The binder covers a helical face of its target, a bAvd-like domain-containing protein from Gammaproteobacteria. Histidines and small nonpolar side chains lie along this surface, bordered by charged residues.

Target: MSSKAERHFDARQSLAIIDRYDEAAGYIYQRVQQSPKRHGRYRDKLLDAVLAVPGLLYAAAKSGQVSRLYVADAALAELRWLLRFAAHKDRRIISHHQQTHAEVLLAEVGKMLGEWIKKKTAR

Starting nanobody: QVQLQESGGGLVQPGGSLRLSCAASGTTVSTSVMGWYRQAPGKERELVASILNTGVTLYAESVEGRFTISRDNVKNTLYLQMNSLKPEDTAMYYCRDFSSNSWGQGTQVTVSS

The predicted pose of the binder on its target:
């Protein structure tokens, strides 16, 4: 695969994933913004994690480096943990239903990222 | 082109059961993230159940223990088994393929005495 073709493929993958991530990010953002003010530190942390993902995907596409895809994958894992933390019955910053819906949306994003990683590591 | 066609809805008494089917073409159910949504009159569309590409299933609290999502890889079909139906389960039920962001046309479920 030529360098030009590889750059086009990576650019397409990043744009497709970011487009799908928009739904997940919008859902999470709206629900977290409705949470009680006493959770300010958590809300800041979660919003930072939500908003960081597109930049990591763009960086992966621009560099062409598989290592940057793994960084994006780790960022998704952190985001999933933050959602589980928020939904825990002792905190209820978001509901279990809201956490479950967000997880499904992120699962598709994760699947797309995993497919991108596989293609970058295949011969 | 992805097409999703739901069937199996109908009128049922409280406590009854229904099985919804979503026949898919243009996508492979066994490797897709898929789910069932429902929308009752005057309410927002809500996720009811989903099955991830890994086979993991997720449910809304309101239906957990009563509904079961499953798939048949040979028939390329997604199912929703609905038991112990309640009037509040009355809604239009939609199949969604998250991979292609495709929706079916919906099938009506009405639970009334």
């Amino acid at each position: 695969m030529s360098s030009k073709a590889e750059r086009h493929f990576d650019a397409r993958q990043s744009l497709a994933i970011i487009d799908r991530y928009d739904e997940a990010a919008g859902y999470i953002y709206q629900r977290v913004q409705q949470s009680p003010k006493r959770h300010g530190r958590y809300r800041d942390k979660l919003l930072d994690a939500v908003l960081a993902v597109p930049g990591l995907l763009y960086a992966a596409a621009k560099s062409g480096q598989v290592s940057r895809l793994y960084v994006a994958d780790a960022a998704l894992a952190e985001l999933r943990w933050l959602l589980r933390f928020a939904a825990h019955k002792d905190r209820r910053i978001i509901s279990h239903h809201q956490q479950t819906h967000a997880e499904v949306l992120l699962a598709e994003v994760g699947k797309m990222l995993g497919e991108w990683i596989k293609k970058k590591t295949a011969r | 082109q992805v097409q999703l066609q739901e069937s199996g809805g109908g009128l049922v008494q409280p406590g009854g059961s229904l099985r919804l089917s979503c026949a898919a073409s243009g996508t492979t159910v066994s490797t897709s993230v898929m789910g069932w949504y429902r929308q009752a009159p005057g309410k927002e569309r809500e996720l009811v159940a989903s099955i991830l590409n890994t086979g993991v299933t997720l449910y809304a609290e309101s239906v957990e223990g009563r509904f079961t999502i499953s798939r048949d890889n040979v028939k390329n079909t997604l199912y929703l088994q609905m038991n112990s139906l309640k009037p509040e389960d009355t809604a239009m039920y939609y199949c969604r393929d998250f991979s292609s962001n495709s929706w079916g046309q919906g099938t009506q479920v009405t639970v009334s005495s």

Structures, gains, losses and ties here all come from computation, with nothing measured. Numbering runs sequentially along each chain, without antibody conventions. Nanobody residues go by position, while names such as V104 belong to the target. Each mutant is compared with the template, the best design so far, which stays unless replaced.

What happens with F to Y at position 98 and N to H at position 101, both in CDR3?

Result: The pair is expected to hurt. Tyrosine keeps phenylalanine's contacts with R20, V104, L105 and E108, and histidine adds a hydrogen bond to R20, but framework position 47 loses V104. The tyrosine hydroxyl may suit its partly nonpolar surroundings poorly, though neither change is isolated.

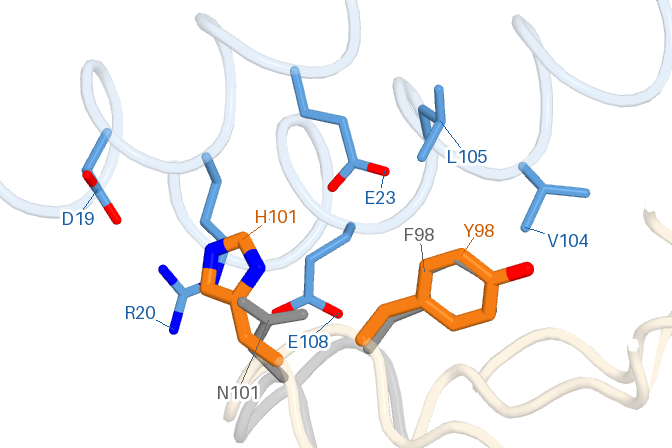
F to Y at 98 and N to H at 101 near R20, V104, L105 and E108, with old side chains gray, new ones orange and target residues blue. The close-ups each come from a single predicted structure, whose polar contacts are dashed; the text follows the consensus of the predictions, so the two can differ.

How about N to E at position 53 in CDR2, with S to R at position 99 in CDR3?

Result: This is expected to help, and becomes the template. Position 53 still rests against K111. Arginine trades serine's hydrogen bonds to R20, E108 and K111 for salt bridges with E108 and E115 and packing against M112, while position 33 gains contacts with A107 and E108. Complementary charges may contribute.

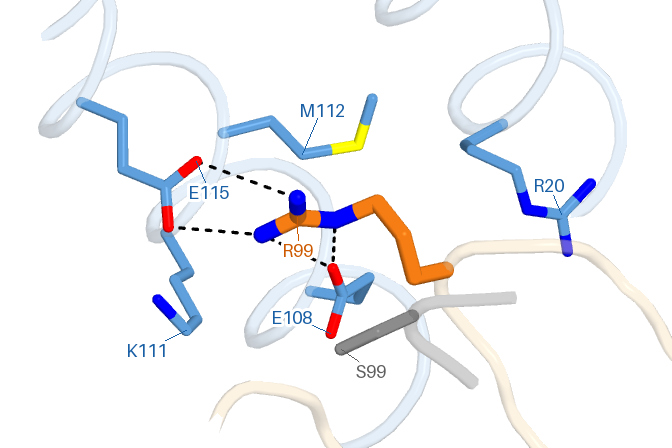
S to R at 99, with R20, E108, K111, M112 and E115.

What follows from S to N at position 32 in CDR1 and S to Y at position 50 in CDR2?

Result: They are expected to hurt badly. The serines grazed E108 and packed against V104, respectively, but the mutant cannot be placed reliably. A ring at 50 may be too bulky beside V104.

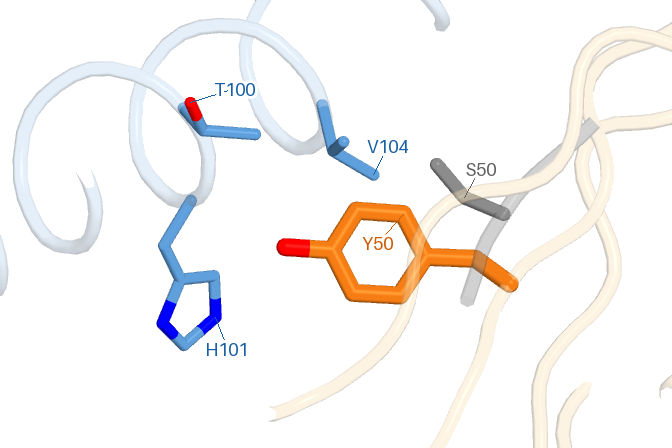
S to Y at 50, with T100, H101 and V104.

How does CDR2 take E to Y at position 53 and L to F at position 58?

Result: The substitutions are expected to hurt. Position 53 still meets K111, and 58 still meets T100 and V104, so the contacts leave the loss unexplained.

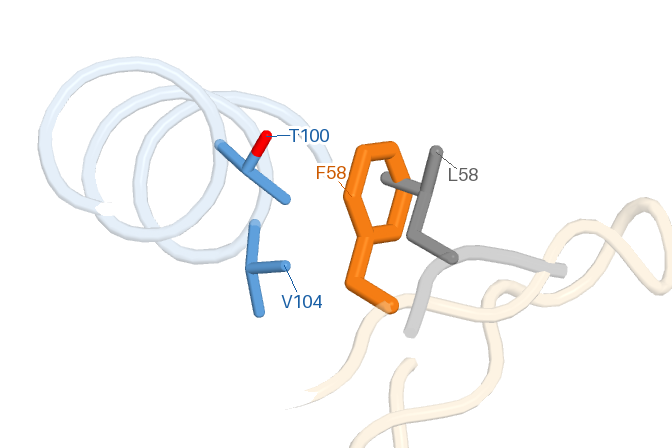
L to F at 58, with T100 and V104.

What does R to G at position 99 do?

Result: It is expected to help, giving a new template. Arginine's salt bridges and M112 contact vanish, and glycine only brushes R20 and E108. Positions 33 and 58 also shed contacts. These losses cannot explain a gain; perhaps glycine lets CDR3 bend more comfortably.

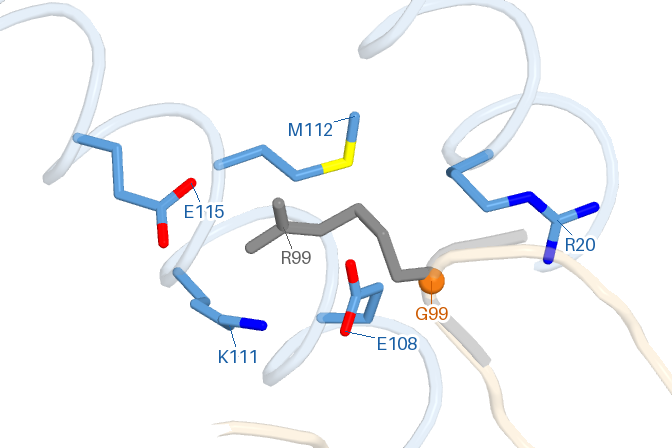
R to G at 99, with R20, E108, K111, M112 and E115.

And F to K at position 98?

Result: Lysine is expected to hurt severely, and no dependable pose emerges. Phenylalanine lay against V104, L105 and E108. Even with an acid nearby, burying a charge beside valine and leucine is probably costly.

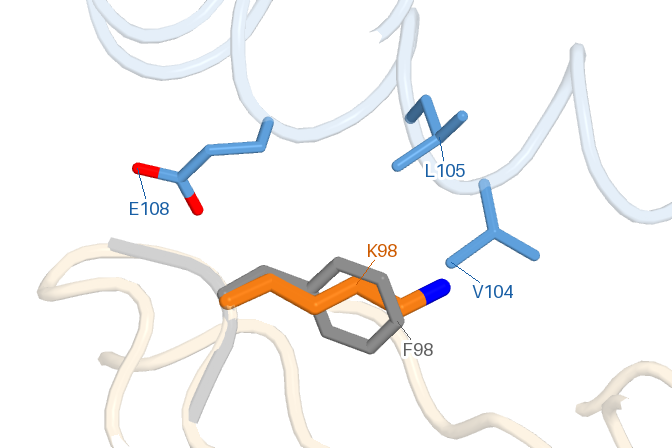
F to K at 98, overlaid on the earlier pose, with V104, L105 and E108.

What comes of V to I at position 33 in CDR1?

Result: It is expected to make little difference, so valine stays. Isoleucine keeps the E108 contact and also reaches A107 and K111, without evident benefit.

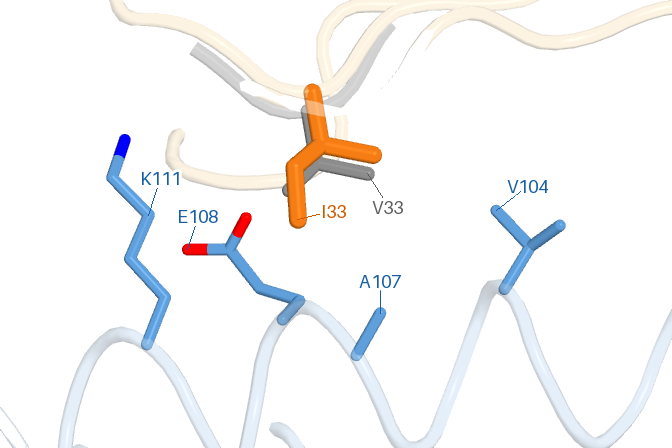
V to I at 33, with V104, A107, E108 and K111.

How does F to L at position 98 fare?

Result: The expected effect is neutral, and phenylalanine stays. Leucine preserves the backbone hydrogen bond to R20 and the packing against V104, L105 and E108, while positions 47 and 58 pick up T100 and V104, respectively. Nonpolar bulk seems to matter here more than a ring.

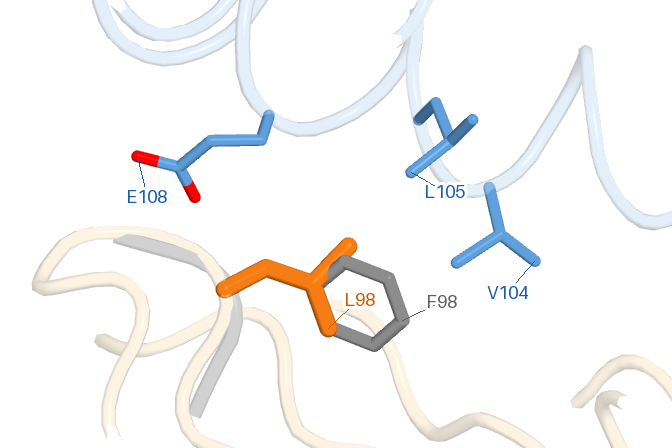
F to L at 98, with V104, L105 and E108.

What about L to Y at position 52 in CDR2, with N to L at position 101?

Result: This mutant is expected to hurt greatly, and its placement is uncertain. The old leucine sat against A107 and the asparagine against R20. Crowding near A107 or losing a polar neighbor for R20 could be responsible.

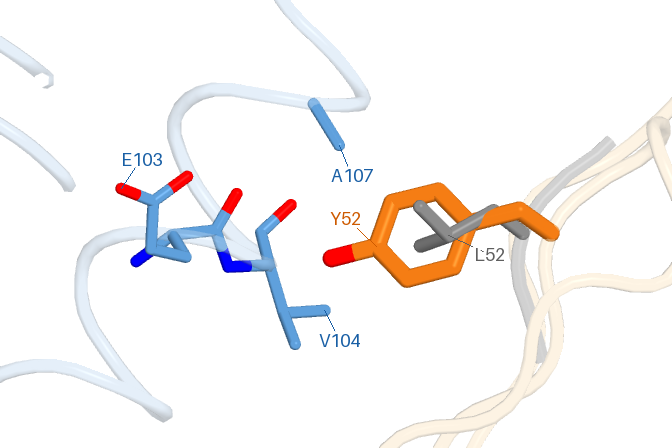
L to Y at 52, overlaid on the earlier pose, with E103, V104 and A107.

What do S to A at position 50 and V to K at position 56 bring to CDR2?

Result: Together they are expected to help, and both enter the template. Alanine keeps serine's V104 contact, and lysine forms a salt bridge with E103 where valine had no lasting partner. Position 47 gains T100 and a backbone hydrogen bond to H97, and 58 gains V104. Both the nonpolar match and the charge pair could contribute.

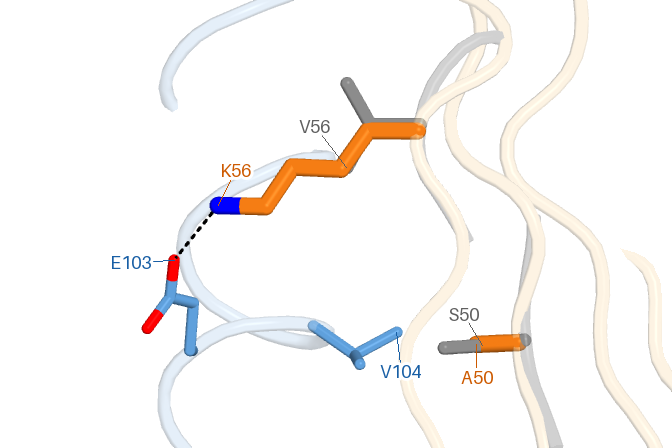
S to A at 50 and V to K at 56, with E103 and V104.

What is the effect of Y to S at position 59 in CDR2?

Result: No real change is expected, and tyrosine stays. It only skims H96 and T100, and serine skims T100, suggesting a peripheral position.

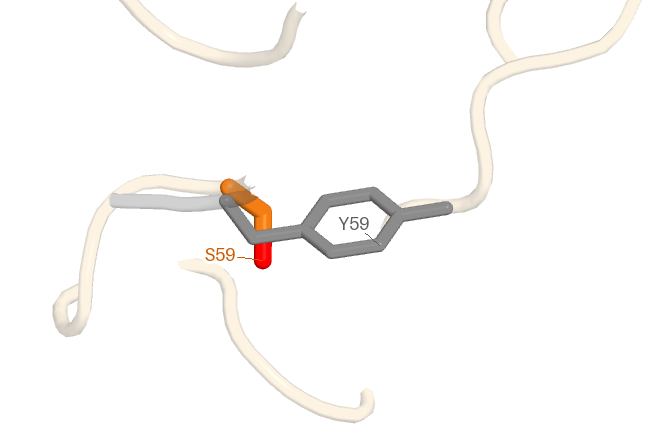
Y to S at 59, with no target residue close enough to draw.

How about L to W at position 52?

Result: Tryptophan is expected to hurt a great deal. It meets V104 instead of A107. Position 58 gains T100, but 50 loses V104, and 47 loses H97 and T100. The large ring probably pries its neighbors off the helix.

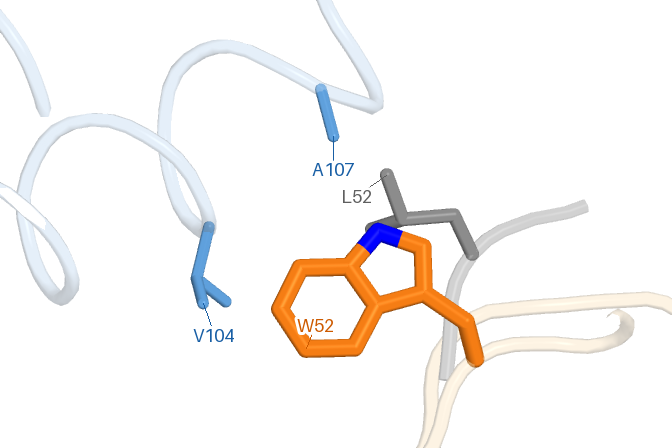
L to W at 52, with V104 and A107.

What happens in CDR1 with S to W at position 32 and V to L at position 33?

Result: These changes are expected to hurt heavily. Where serine grazed K111, tryptophan packs against A107, E108 and K111 and hydrogen-bonds to E108. Leucine adds V104 to valine's E108 contact. However, position 47 loses H97 and T100, and 52 loses A107, so the added bulk may displace existing packing.

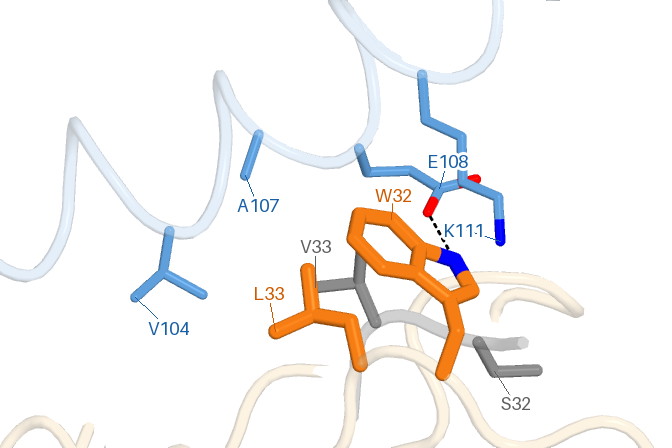
S to W at 32 and V to L at 33, with V104, A107, E108 and K111.

Where do L to W at position 58 and R to S at position 96 in CDR3 lead?

Result: They are expected to hurt sharply, and the pose shifts. Tryptophan leaves E103 and spreads over H97, T100, H101 and V104. Serine relieves a like-charge approach to R20 but gives up the E23 salt bridge. Positions 59 and 61 gain H97, while 47 loses it and the framework tyrosine at 37 loses H101. Either change could unseat the binder.

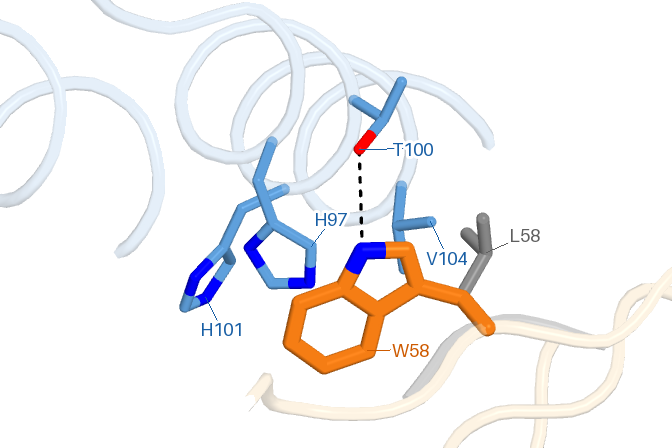
L to W at 58, with the old binder overlaid on the new pose near H97, T100, H101 and V104.

What about A to S at position 50 with L to A at position 58?

Result: The combination is expected to hurt badly. Serine scarcely reaches V104, and position 58 exchanges E103 and V104 for T100. Position 37 loses H101, and 47 loses T100. Thinner nonpolar cover around V104 may loosen the neighboring framework.

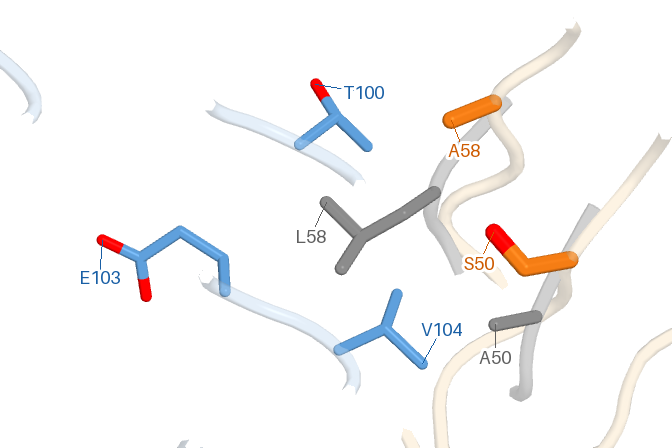
A to S at 50 and L to A at 58, with T100, E103 and V104.

And A to S at position 50 with G to S at position 99?

Result: This pairing is expected to hurt. Position 50 keeps V104, and serine at 99 restores hydrogen bonds to R20, E108 and K111, though 101 loses R20. The new bonds may not repay the cost of stripping water from polar groups or stiffening the loop.

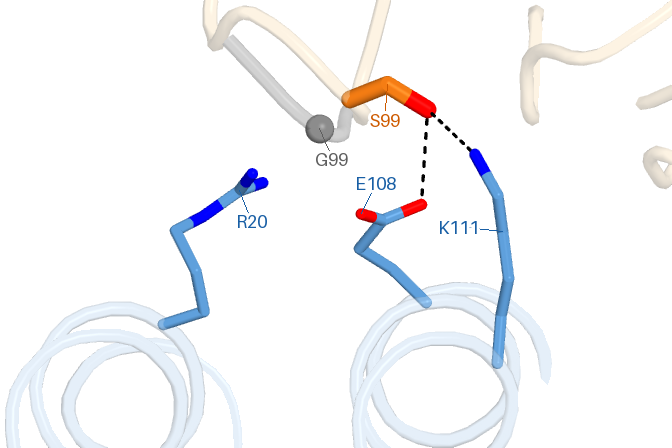
G to S at 99, with R20, E108 and K111.

What follows from S to G at position 30 in CDR1 and E to N at position 53?

Result: The expected outcome is roughly a tie, and neither is kept. Position 30 has no stable contact either way, 53 stays against K111, and a V104 contact passes from 58 to 52. A negative charge at 53 appears dispensable.

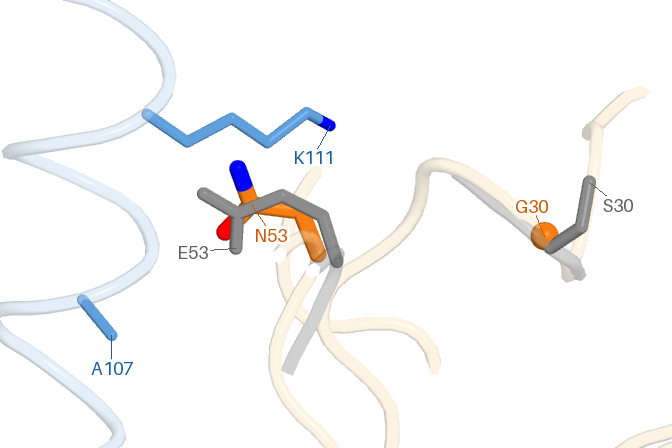
E to N at 53 and S to G at 30, with A107 and K111.

What does Y to G at position 59 do?

Result: It is expected to leave things much as they are, so tyrosine remains. Glycine loses the faint H96 contact and still brushes T100, again suggesting that this side chain contributes little.

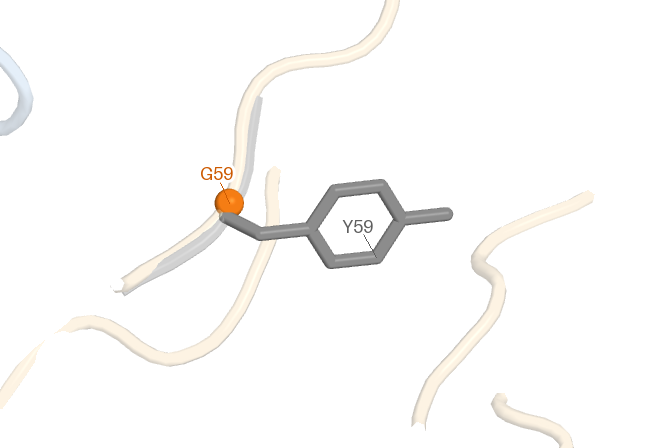
Y to G at 59, with no target residue near enough to show.

How do V to K at position 33 and Y to F at position 59 fare?

Result: They are expected to hurt considerably. Lysine turns valine's packing against E108 into a salt bridge and hydrogen-bonds to the V104 backbone, but sits near the like-charged K111. Position 59 gains a backbone hydrogen bond to H97, and 53 pairs with K111 while nearing E108. Positions 47, 50 and 52 lose T100, V104 and A107, respectively. Since 59 tolerates other changes, lysine is the likelier culprit.

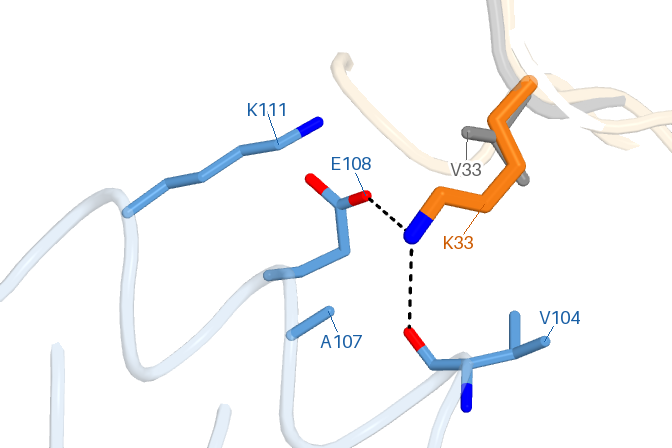
V to K at 33, with the old binder overlaid on the new pose near V104, A107, E108 and K111.

The best design overall carries S to A at position 50, N to E at 53, V to K at 56 and S to G at 99. It is predicted to be far better than the start, with a confidently modelled interface.

Final nanobody: QVQLQESGGGLVQPGGSLRLSCAASGTTVSTSVMGWYRQAPGKERELVAAILETGKTLYAESVEGRFTISRDNVKNTLYLQMNSLKPEDTAMYYCRDFGSNSWGQGTQVTVSS

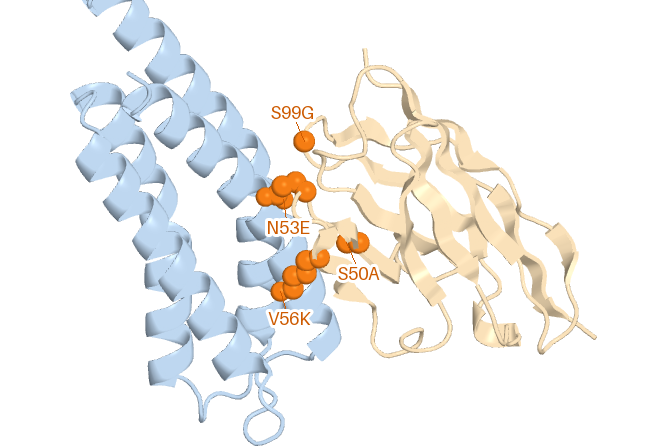
The final complex, with the target pale blue, the binder pale orange and side chains differing from the start as orange spheres.

The predictions favor close, nonpolar cover of the helix around V104: phenylalanine or leucine at 98, alanine at 50, leucines at 47 and 58, leucine at 52 against A107, and valine or isoleucine at 33. Polar contacts surround this core, with tyrosine at 37 meeting H101, lysine at 56 meeting E103, arginine at 96 meeting E23, and glutamate at 44 meeting R31, though none is tested alone. Glycine is favored at 99, while 59 is permissive.

The predictions argue against lysine at 98 and tryptophan at 52. With less certainty, because the changes come in pairs, they also discourage large rings at 32, 50 and 58, alanine at 58 and lysine at 33. Extra hydrogen bonds or salt bridges appear to be a poor trade when they disturb the central packing.